Side-chain swaps in a nanobody directed at bacteriophage lambda head decoration protein D

A loop glutamate, set between a leucine and a nearby phenylalanine, distinguished the site examined on the target, bacteriophage lambda head decoration protein D. All structures and binding effects described here were computed, and however reasonable they appear, none was measured.

Target sequence: MFEIGKTAHTPDNFFAGTFPIVTDVGIIKPGADIKKHAPLSKGENGIEEAAADTLDKLVGIAADVPSEGEVVYYLTGEYFANALVLPKGVTLEALKPALRQLEIFLK

Starting nanobody sequence: EVQLVESGGGLVQPGGSLTLSCAASGFTFSSAGMAWYRQAPGKKRELVAYIFLKDRIYYMKSVKGRFTISRDNAKNSVYLQMNSLRAEDTAVYYCAAFDRGTREQYWGQGTLVTVSS

Backbone model:
């Protein structure tokens, strides 16, 4: 069932600019649950979603869910803040300046 | 006027070494992330190495352990040391700058590296 002449579209608005997008691959912490577009931190046991107390260990933003114990993530670039998947306890107010230190810019 | 001028390209045999240099002017060098890209004939430009403002360096997988990017903020210069060169490294190499403060990006004209016996 649909209304004539209307279809709801949600375009993918993750990328916010022309600043270069650089990706890398990293080894995840065993068993880590990482969502696409979540901010990532790296600890001694590997990469996992950032937490409020690990923002000093940020490495980037997940480009996709992990595969075979690895995750592709963005190292830099310009992204819309509302497109990120924020882990529990992580606020945009704390995240924005922390990501800027990595040359990752939220708009 | 912003300028990025690459030098050091040339013809080298497989297994050989080259050092590329990029001299920068016309912007605040110390506020920019610096990179080397390359483009082989018929292929898309690809990022080879990126040196960030703070202790962070990226290398593409095929050059890790063979190439070293470095910068000298006093000389407004970025370098790419290329060791153990392979035919697949043949490309035009471009210096690029990505200013963190202004969000501007700048590109050099390129220097040709040919790896051939």
């Amino acid at each position: 069932m649909f209304e004539i002449g209307k279809t709801a579209h949600t375009p993918d608005n993750f990328f916010a600019g022309t600043f270069p997008i650089v990706t890398d691959v990293g080894i995840i912490k065993p068993g880590a649950d990482i969502k696409k577009h979540a901010p990532l931190s790296k600890g001694e046991n590997g990469i996992e979603e950032a937490a409020a107390d690990t923002l000093d260990k940020l490495v980037g933003i997940a480009a996709d869910v992990p595969s075979e114990g690895e995750v592709v993530y963005y190292l830099t670039g310009e992204y819309f803040a509302n497109a990120l998947v924020l882990p529990k306890g992580v606020t945009l107010e704390a995240l924005k300046p922390a990501l800027r230190q990595l040359e990752i810019f939220l708009k | 006027e912003v300028q990025l001028v690459e030098s050091g390209g040339g013809l080298v045999q497989p297994g050989g070494s080259l050092t590329l240099s990029c001299a920068a002017s016309g912007f605040t060098f110390s506020s920019a992330g610096m990179a080397w890209y390359r483009q082989a004939p018929g292929k898309k430009r690809e990022l080879v190495a990126y040196i960030f403002l703070k202790d962070r360096i990226y290398y593409m997988k095929s050059v890790k352990g063979r190439f070293t990017i470095s910068r000298d903020n006093a000389k407004n210069s970025v370098y790419l040391q290329m060791n153990s060169l392979r035919a697949e490294d043949t490309a035009v190499y471009y210096c690029a700058a990505f200013d963190r403060g202004t969000r501007e990006q700048y590109w050099g004209q390129g220097t040709l590296v040919t790896v051939s016996s």

Residues were numbered sequentially along each chain, with no antibody scheme applied. The starting binder engaged mainly through its second and third complementarity-determining loops, CDR2 and CDR3. CDR2 lay across target Val22, Leu75, Leu102 and the loop glutamate, Glu103, while CDR3 reached target Phe19, Pro20, Glu78, Arg100 and Phe105. Each round applied one or two swaps to the best binder so far, called the parent, and compared the variant with it.

Round 1 changed Gly33 to Ala in CDR1 and Phe52 to Tyr in CDR2, and was predicted to destabilize the complex. Gly33 had grazed target Glu103, while Phe52 had rested against target Leu75, Thr76 and Glu103. The variant could not be placed reliably. Both swaps added atoms near the glutamate, so crowding was plausible, although neither was tested alone.

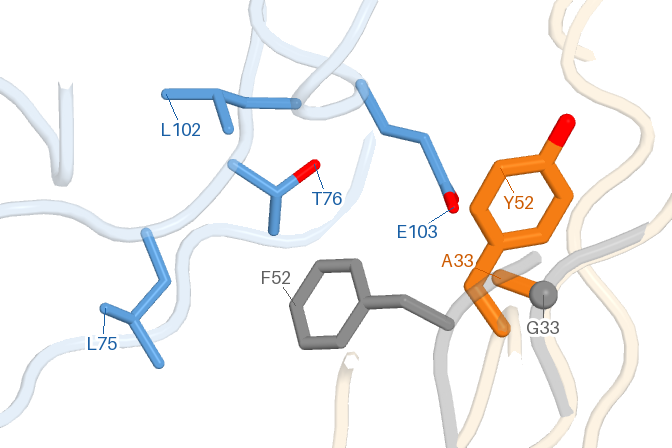
Gly33 to Ala and Phe52 to Tyr beside target Leu75, Thr76, Leu102 and Glu103, with old side chains gray, new ones orange and target residues blue. Throughout, dashed lines are the polar contacts of just the one model drawn; the text counts only contacts that most of the models share.

Round 2 paired Leu53 to Ile with Tyr58 to Ile, both in CDR2, for a predicted loss. Leu53 had leaned on target Glu103 and hydrogen-bonded to it through the binder backbone, and Tyr58 had covered target Val22 and Leu75. No dependable arrangement emerged for the variant. Isoleucine, which branches close to the main chain, may have fitted poorly at either position.

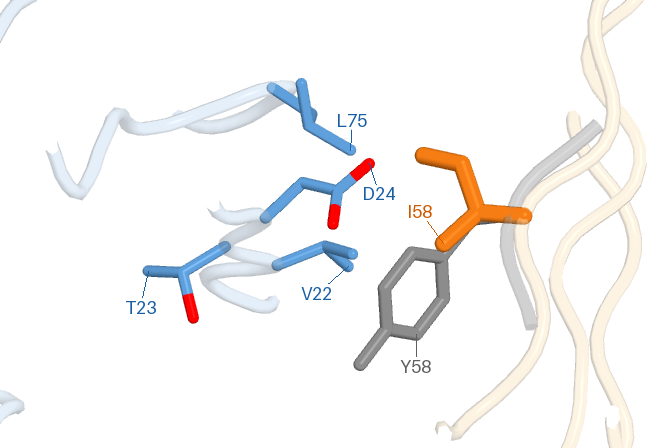
Tyr58 to Ile near target Val22, Thr23, Asp24 and Leu75.

In round 3, Leu53 to Lys alone was predicted to be damaging. A lysine might have been expected to pair with target Glu103, the leucine's neighbor, but the binder's position became uncertain. Leucine's compact nonpolar surface perhaps served better there than a flexible, charged chain.

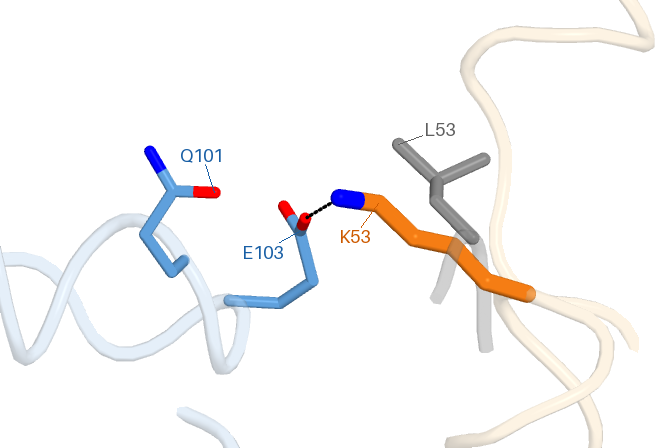
Leu53 to Lys with target Gln101 and Glu103.

Round 4 combined Arg56 to Met in CDR2 with Arg100 to Lys in CDR3, and the result was a predicted loss. Arg56 had hydrogen-bonded to the backbone of target Val59, Leu75 and Leu102, which a methionine side chain could not do. Binder Arg100 had sat near the target's own Arg100, and lysine retained that positive charge. Lost hydrogen bonds offered a likely explanation, but the variant had no trustworthy model and the swaps were not separated.

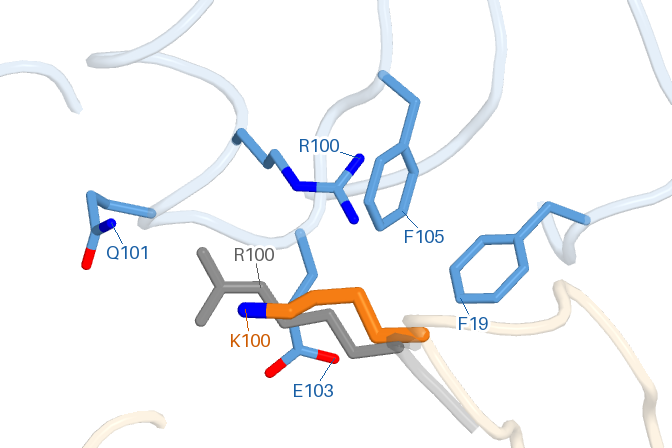
Binder Arg100 to Lys among target Phe19, Arg100, Gln101, Glu103 and Phe105.

Tyr58 to Leu, the only swap of round 5, was predicted to destabilize the complex. The tyrosine had lain against target Val22 and Leu75, whereas the leucine variant found no well-defined placement. Nonpolar character alone apparently did not suffice beside this patch, and shape may have mattered.

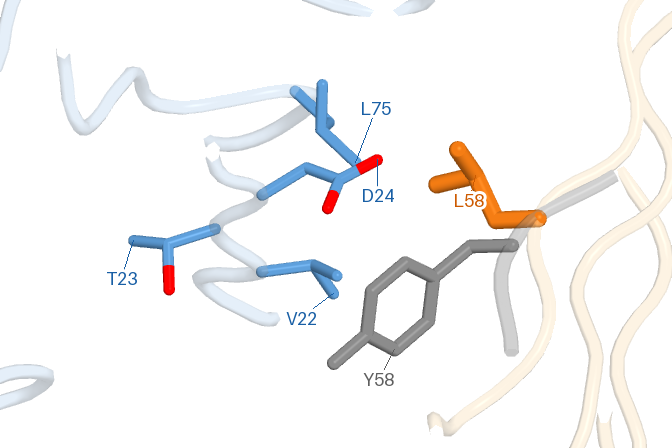
Tyr58 to Leu beside target Val22, Thr23, Asp24 and Leu75.

Round 6 introduced Gly33 to Asn and, in CDR3, Arg103 to Leu, a pair predicted to be damaging. Binder Arg103 had formed a salt bridge with target Glu78 and touched target Phe105, while lying near the positive target Arg100 and Lys107. Leucine removed the charge, and asparagine added bulk where glycine had just reached target Glu103. The new contacts were unresolved, and either swap could have been responsible.

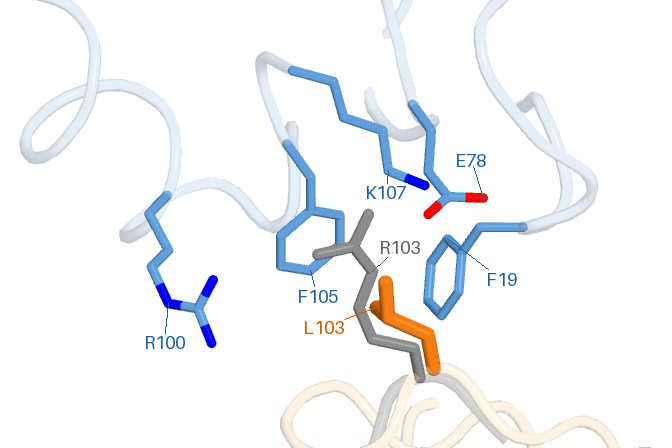
Arg103 to Leu with target Phe19, Glu78, Arg100, Phe105 and Lys107.

In round 7, Asp99 to Leu in CDR3 gave a predicted loss. The aspartate had made only glancing contact with target Phe19, and the variant could not be positioned with confidence. The contacts did not explain this result.

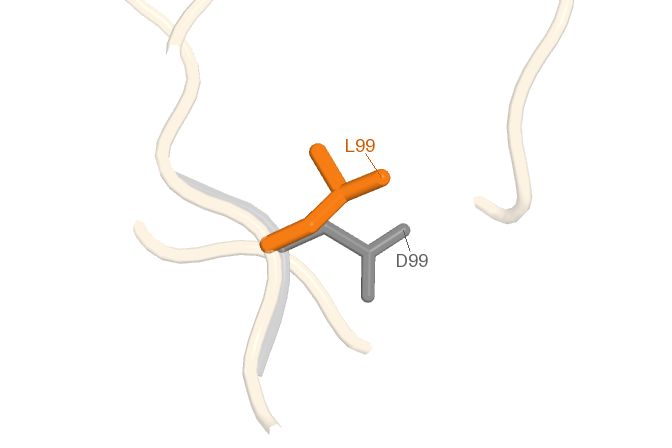
Asp99 to Leu, with no target residue near enough to be drawn.

Round 8 changed Leu53 to Asp and was predicted to destabilize the complex. The leucine's fit against target Glu103 gave way to an uncertain arrangement. Repulsion between carboxylates was possible, but lysine had also fared poorly, so the simpler inference was that this position preferred leucine to a charge of either sign.

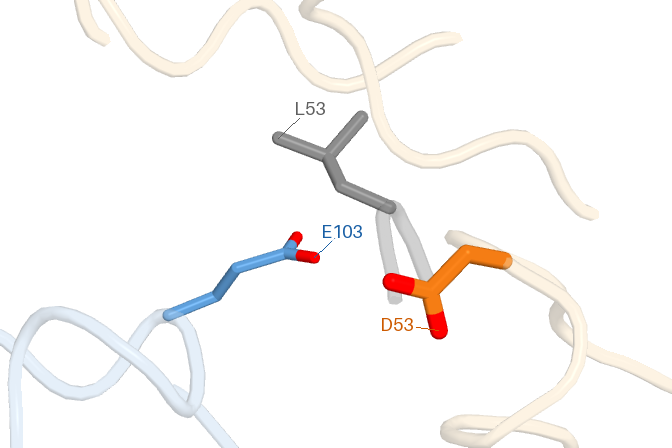
Leu53 to Asp next to target Glu103.

Tyr58 to Pro was predicted to be damaging in round 9. The ring that had met target Val22 and Leu75 was removed, and no reliable contacts could be assigned in its place. Proline also restricts the backbone and lacks an amide hydrogen, so it may have distorted the end of CDR2.

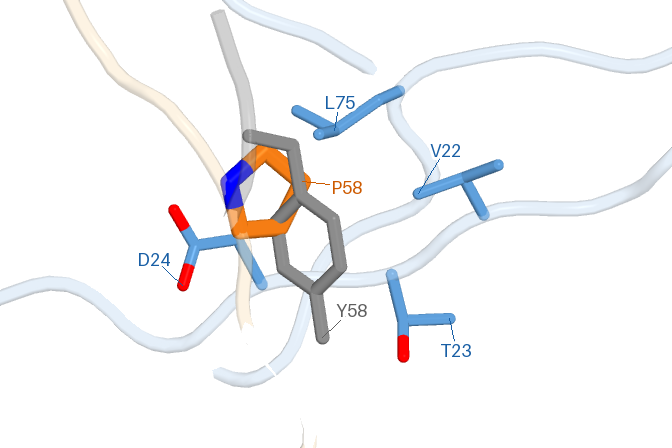
Tyr58 to Pro near target Val22, Thr23, Asp24 and Leu75.

Round 10 joined Phe52 to Leu with Ile57 to Thr and brought a predicted loss. Phe52 had contacted target Leu75, Thr76 and Glu103, whereas Ile57, also in CDR2, had no consistent partner on the target. The variant's orientation was unclear. Leucine may have covered less surface than the aromatic ring, though an indirect effect of the threonine remained possible.

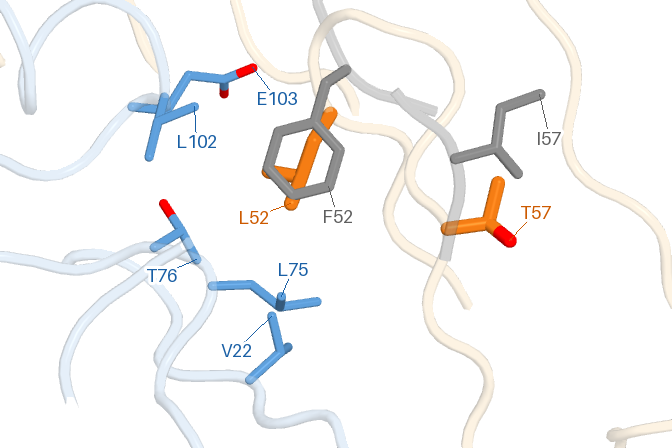
Phe52 to Leu and Ile57 to Thr with target Val22, Leu75, Thr76, Leu102 and Glu103.

In round 11, Phe52 to Ser and Arg100 to Pro were together predicted to destabilize the complex. Serine removed the ring beside target Leu75 and Thr76. Proline replaced a side chain that had touched target Phe105 and hydrogen-bonded to the backbone of target Arg100. Without a convincing model, reduced packing could not be distinguished from an altered CDR3 shape.

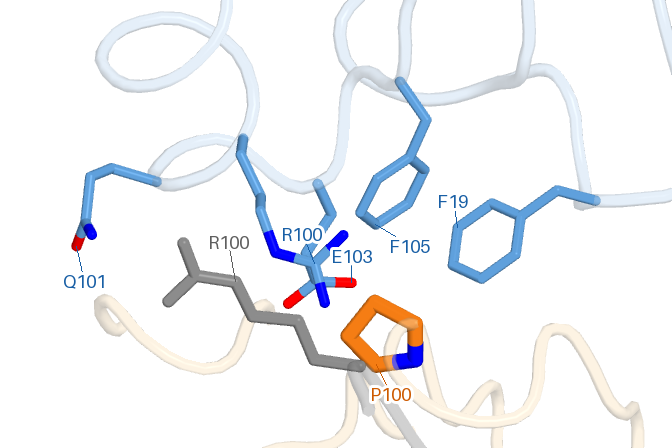
Binder Arg100 to Pro among target Phe19, Arg100, Gln101, Glu103 and Phe105.

Round 12 tested Arg103 to Ser, which was predicted to be tolerated, leaving the variant about level with the parent. The binder shifted, and serine kept neither the salt bridge to target Glu78 nor any other steady target contact. The arginine's attraction may have been offset by repulsion from target Arg100 and Lys107, or the shift may have compensated. The swap was not carried forward.

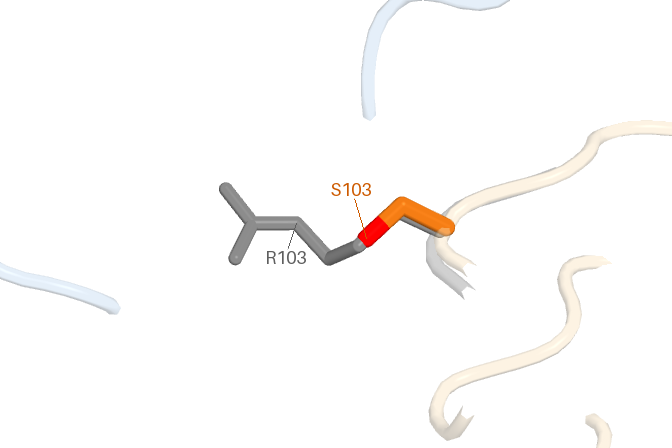
Arg103 to Ser, with no target residue within drawing range.

Leu53 to Lys and Arg56 to Asn, combined in round 13, produced a predicted loss. The lysine beside target Glu103 had already been unfavorable alone. Asparagine was probably too short to reproduce arginine's bonds to the backbone of target Val59, Leu75 and Leu102, but its own effect was not isolated, and the variant's geometry stayed uncertain.

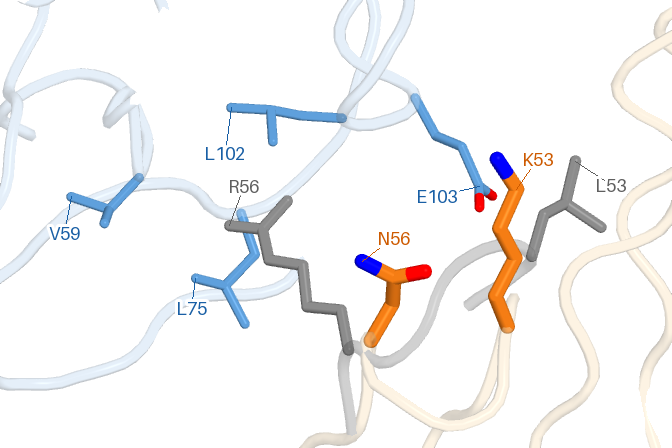
Leu53 to Lys and Arg56 to Asn with target Val59, Leu75, Leu102 and Glu103.

Round 14 changed Lys54 to Ala in CDR2 and Arg103 to Pro, and was predicted to be damaging. These swaps removed side chains that had hydrogen-bonded to target Gln101 and paired with target Glu78, respectively, and left no dependable placement. Because serine had been tolerated at binder position 103, proline's backbone constraint or the missing lysine seemed a likelier cause than the salt bridge alone.

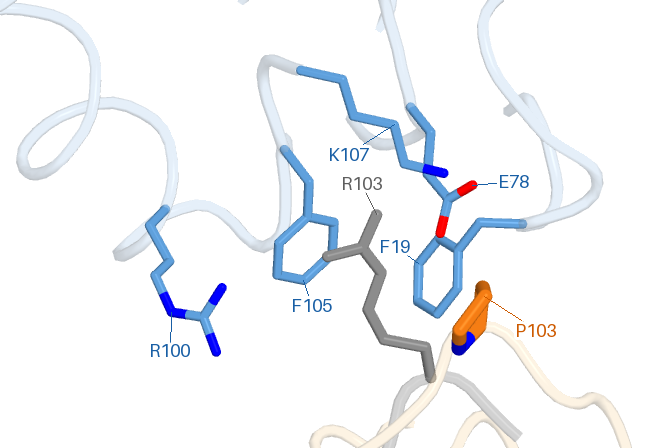
Arg103 to Pro beside target Phe19, Glu78, Arg100, Phe105 and Lys107.

In round 15, Arg100 to Thr was predicted to stabilize the complex. The binder's arginine had hydrogen-bonded to the backbone of target Arg100, at the price of bringing like charges together. Threonine gave up that bond, kept contact with target Phe105 and settled against target Phe19 and Glu103. Binder Arg103 also gained contact with target Phe19. Relief of repulsion, together with a compact side chain's fit, plausibly accounted for the benefit. This variant became the parent.

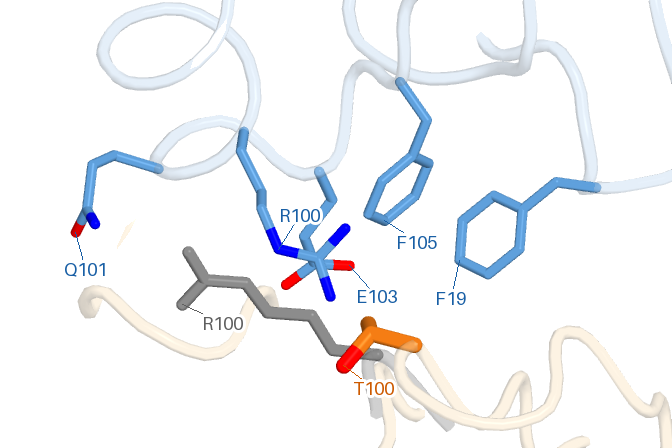
Binder Arg100 to Thr among target Phe19, Arg100, Gln101, Glu103 and Phe105.

Round 16 changed Arg103 to Gly, for a large predicted loss. In the new parent, this arginine had touched target Phe19 and Phe105 and formed the salt bridge with target Glu78, while the glycine variant could not be placed reliably. The contrast with serine suggested either that glycine made CDR3 too flexible or that the arginine mattered more once Thr100 was present.

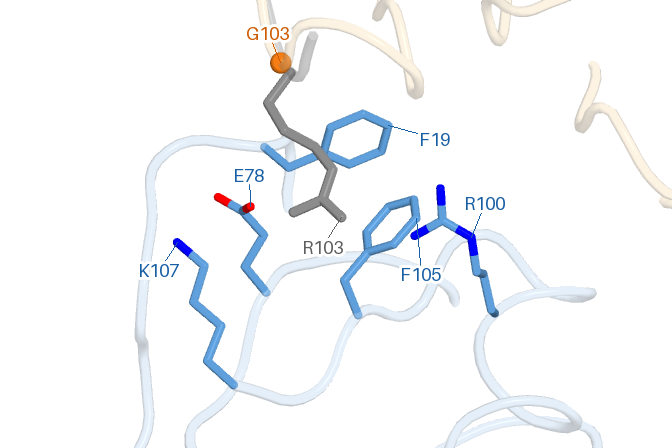
Arg103 to Gly with target Phe19, Glu78, Arg100, Phe105 and Lys107.

Round 17 combined Ser31 to Asn in CDR1 with Tyr58 to Gly, for a large predicted gain. Ser31 had lacked a steady partner, and asparagine only brushed target Glu103. Tyr58 had covered target Val22, Asp24 and Leu75 in this parent, whereas glycine scarcely reached Asp24. The binder, however, shifted. Its Gly33 backbone gained a hydrogen bond to target Glu103, and its Tyr50 exchanged a hydrogen bond with that glutamate for bonding and packing with target Asp24. Binder Leu47 lost contact with target Val22, as did binder Phe52 with target Glu103.

Removing the side chain at position 58 may have allowed a repositioning that isoleucine, leucine and proline did not. Those had been tried in an earlier parent, however, and the asparagine's contribution was not isolated. Both swaps were carried forward.

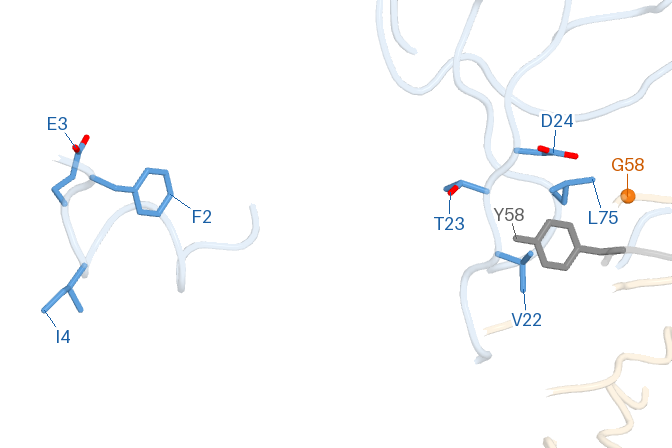
Tyr58 to Gly near target Phe2, Glu3, Ile4, Val22, Thr23, Asp24 and Leu75.

Gly33 to Ala and Thr100 to Val, in round 18, were predicted to be severely damaging. Both parent residues had hydrogen-bonded to target Glu103 through their backbones, and Thr100 had also bonded to it through its hydroxyl while touching target Phe105. Valine offered a similar shape without the hydroxyl, and alanine added a methyl group at a close approach. Either could have disturbed the bonding around the glutamate, but the variant's contacts were indeterminate.

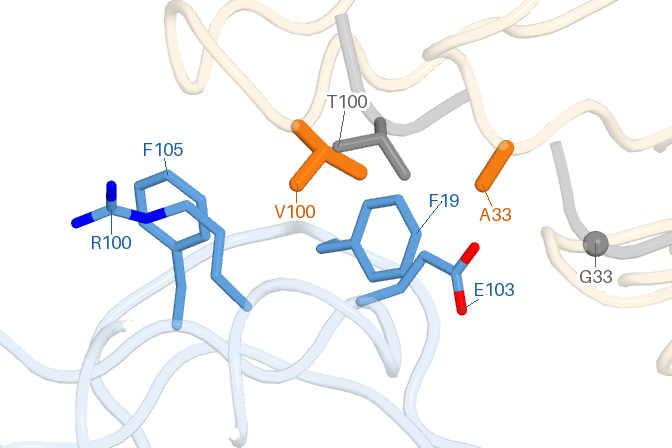
Gly33 to Ala and Thr100 to Val with target Phe19, Arg100, Glu103 and Phe105.

Round 19 paired Leu53 to His with Phe98 to Lys in CDR3 and was predicted to destabilize the complex greatly. Leu53 had rested on target Glu103, and Phe98 on the nonpolar patch of target Phe19, Pro20 and Val22. No credible arrangement emerged. Placing a charge on that patch was probably costly, though the histidine may have contributed, as other replacements of Leu53 had also fared poorly.

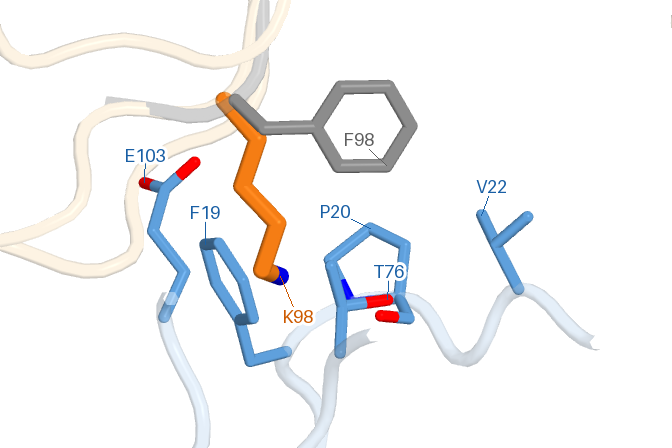
Phe98 to Lys beside target Phe19, Pro20, Val22, Thr76 and Glu103.

The best design overall was the variant from round 17, carrying Ser31 to Asn, Tyr58 to Gly and Arg100 to Thr. It represented a large predicted gain over the start, and its interface was modelled with confidence.

Final nanobody sequence: EVQLVESGGGLVQPGGSLTLSCAASGFTFSNAGMAWYRQAPGKKRELVAYIFLKDRIGYMKSVKGRFTISRDNAKNSVYLQMNSLRAEDTAVYYCAAFDTGTREQYWGQGTLVTVSS

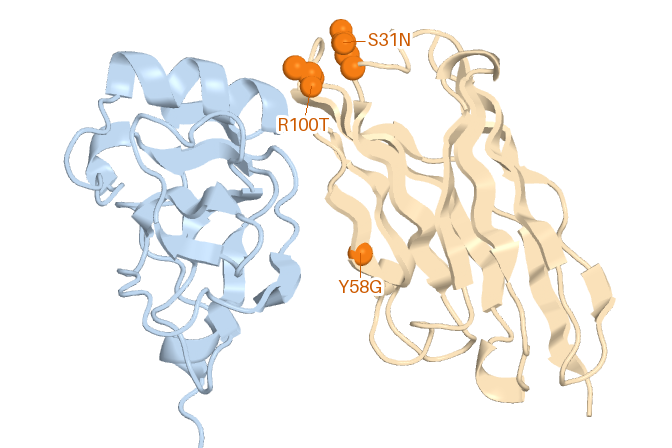
The whole final complex, with the target pale blue, the binder pale orange and the side chains that differ from the start as orange spheres.

Taken together, the predictions favored a binder that surrounded target Glu103 with uncharged partners: the unobstructed backbone of Gly33, the backbone and hydroxyl of Thr100, and the nonpolar side chain of Leu53. Aromatic rings covered the neighboring surface, with Phe52 on target Val22, Leu75 and Thr76, Phe98 on target Phe19, Pro20 and Val22, and Tyr50 hydrogen-bonded to target Asp24. The long side chain of Arg56 donated hydrogen bonds to the backbone of target Val59, Leu75 and Leu102, and binder Arg103 paired with target Glu78, although serine was tolerated there in the starting design. Glycine at binder position 58 was favored in combination with Asn31. Support for Gly33, Phe52, Arg56 and Phe98 came from contacts and paired swaps, and for Tyr50 from contacts alone.

The predictions disfavored arginine at binder position 100 beside target Arg100, either charge at 53, leucine or proline at 58, leucine at 99 and glycine at 103. With less certainty, they also argued against adding bulk at 33, shortening Arg56, removing the hydroxyl of Thr100 or replacing the phenylalanines at 52 and 98.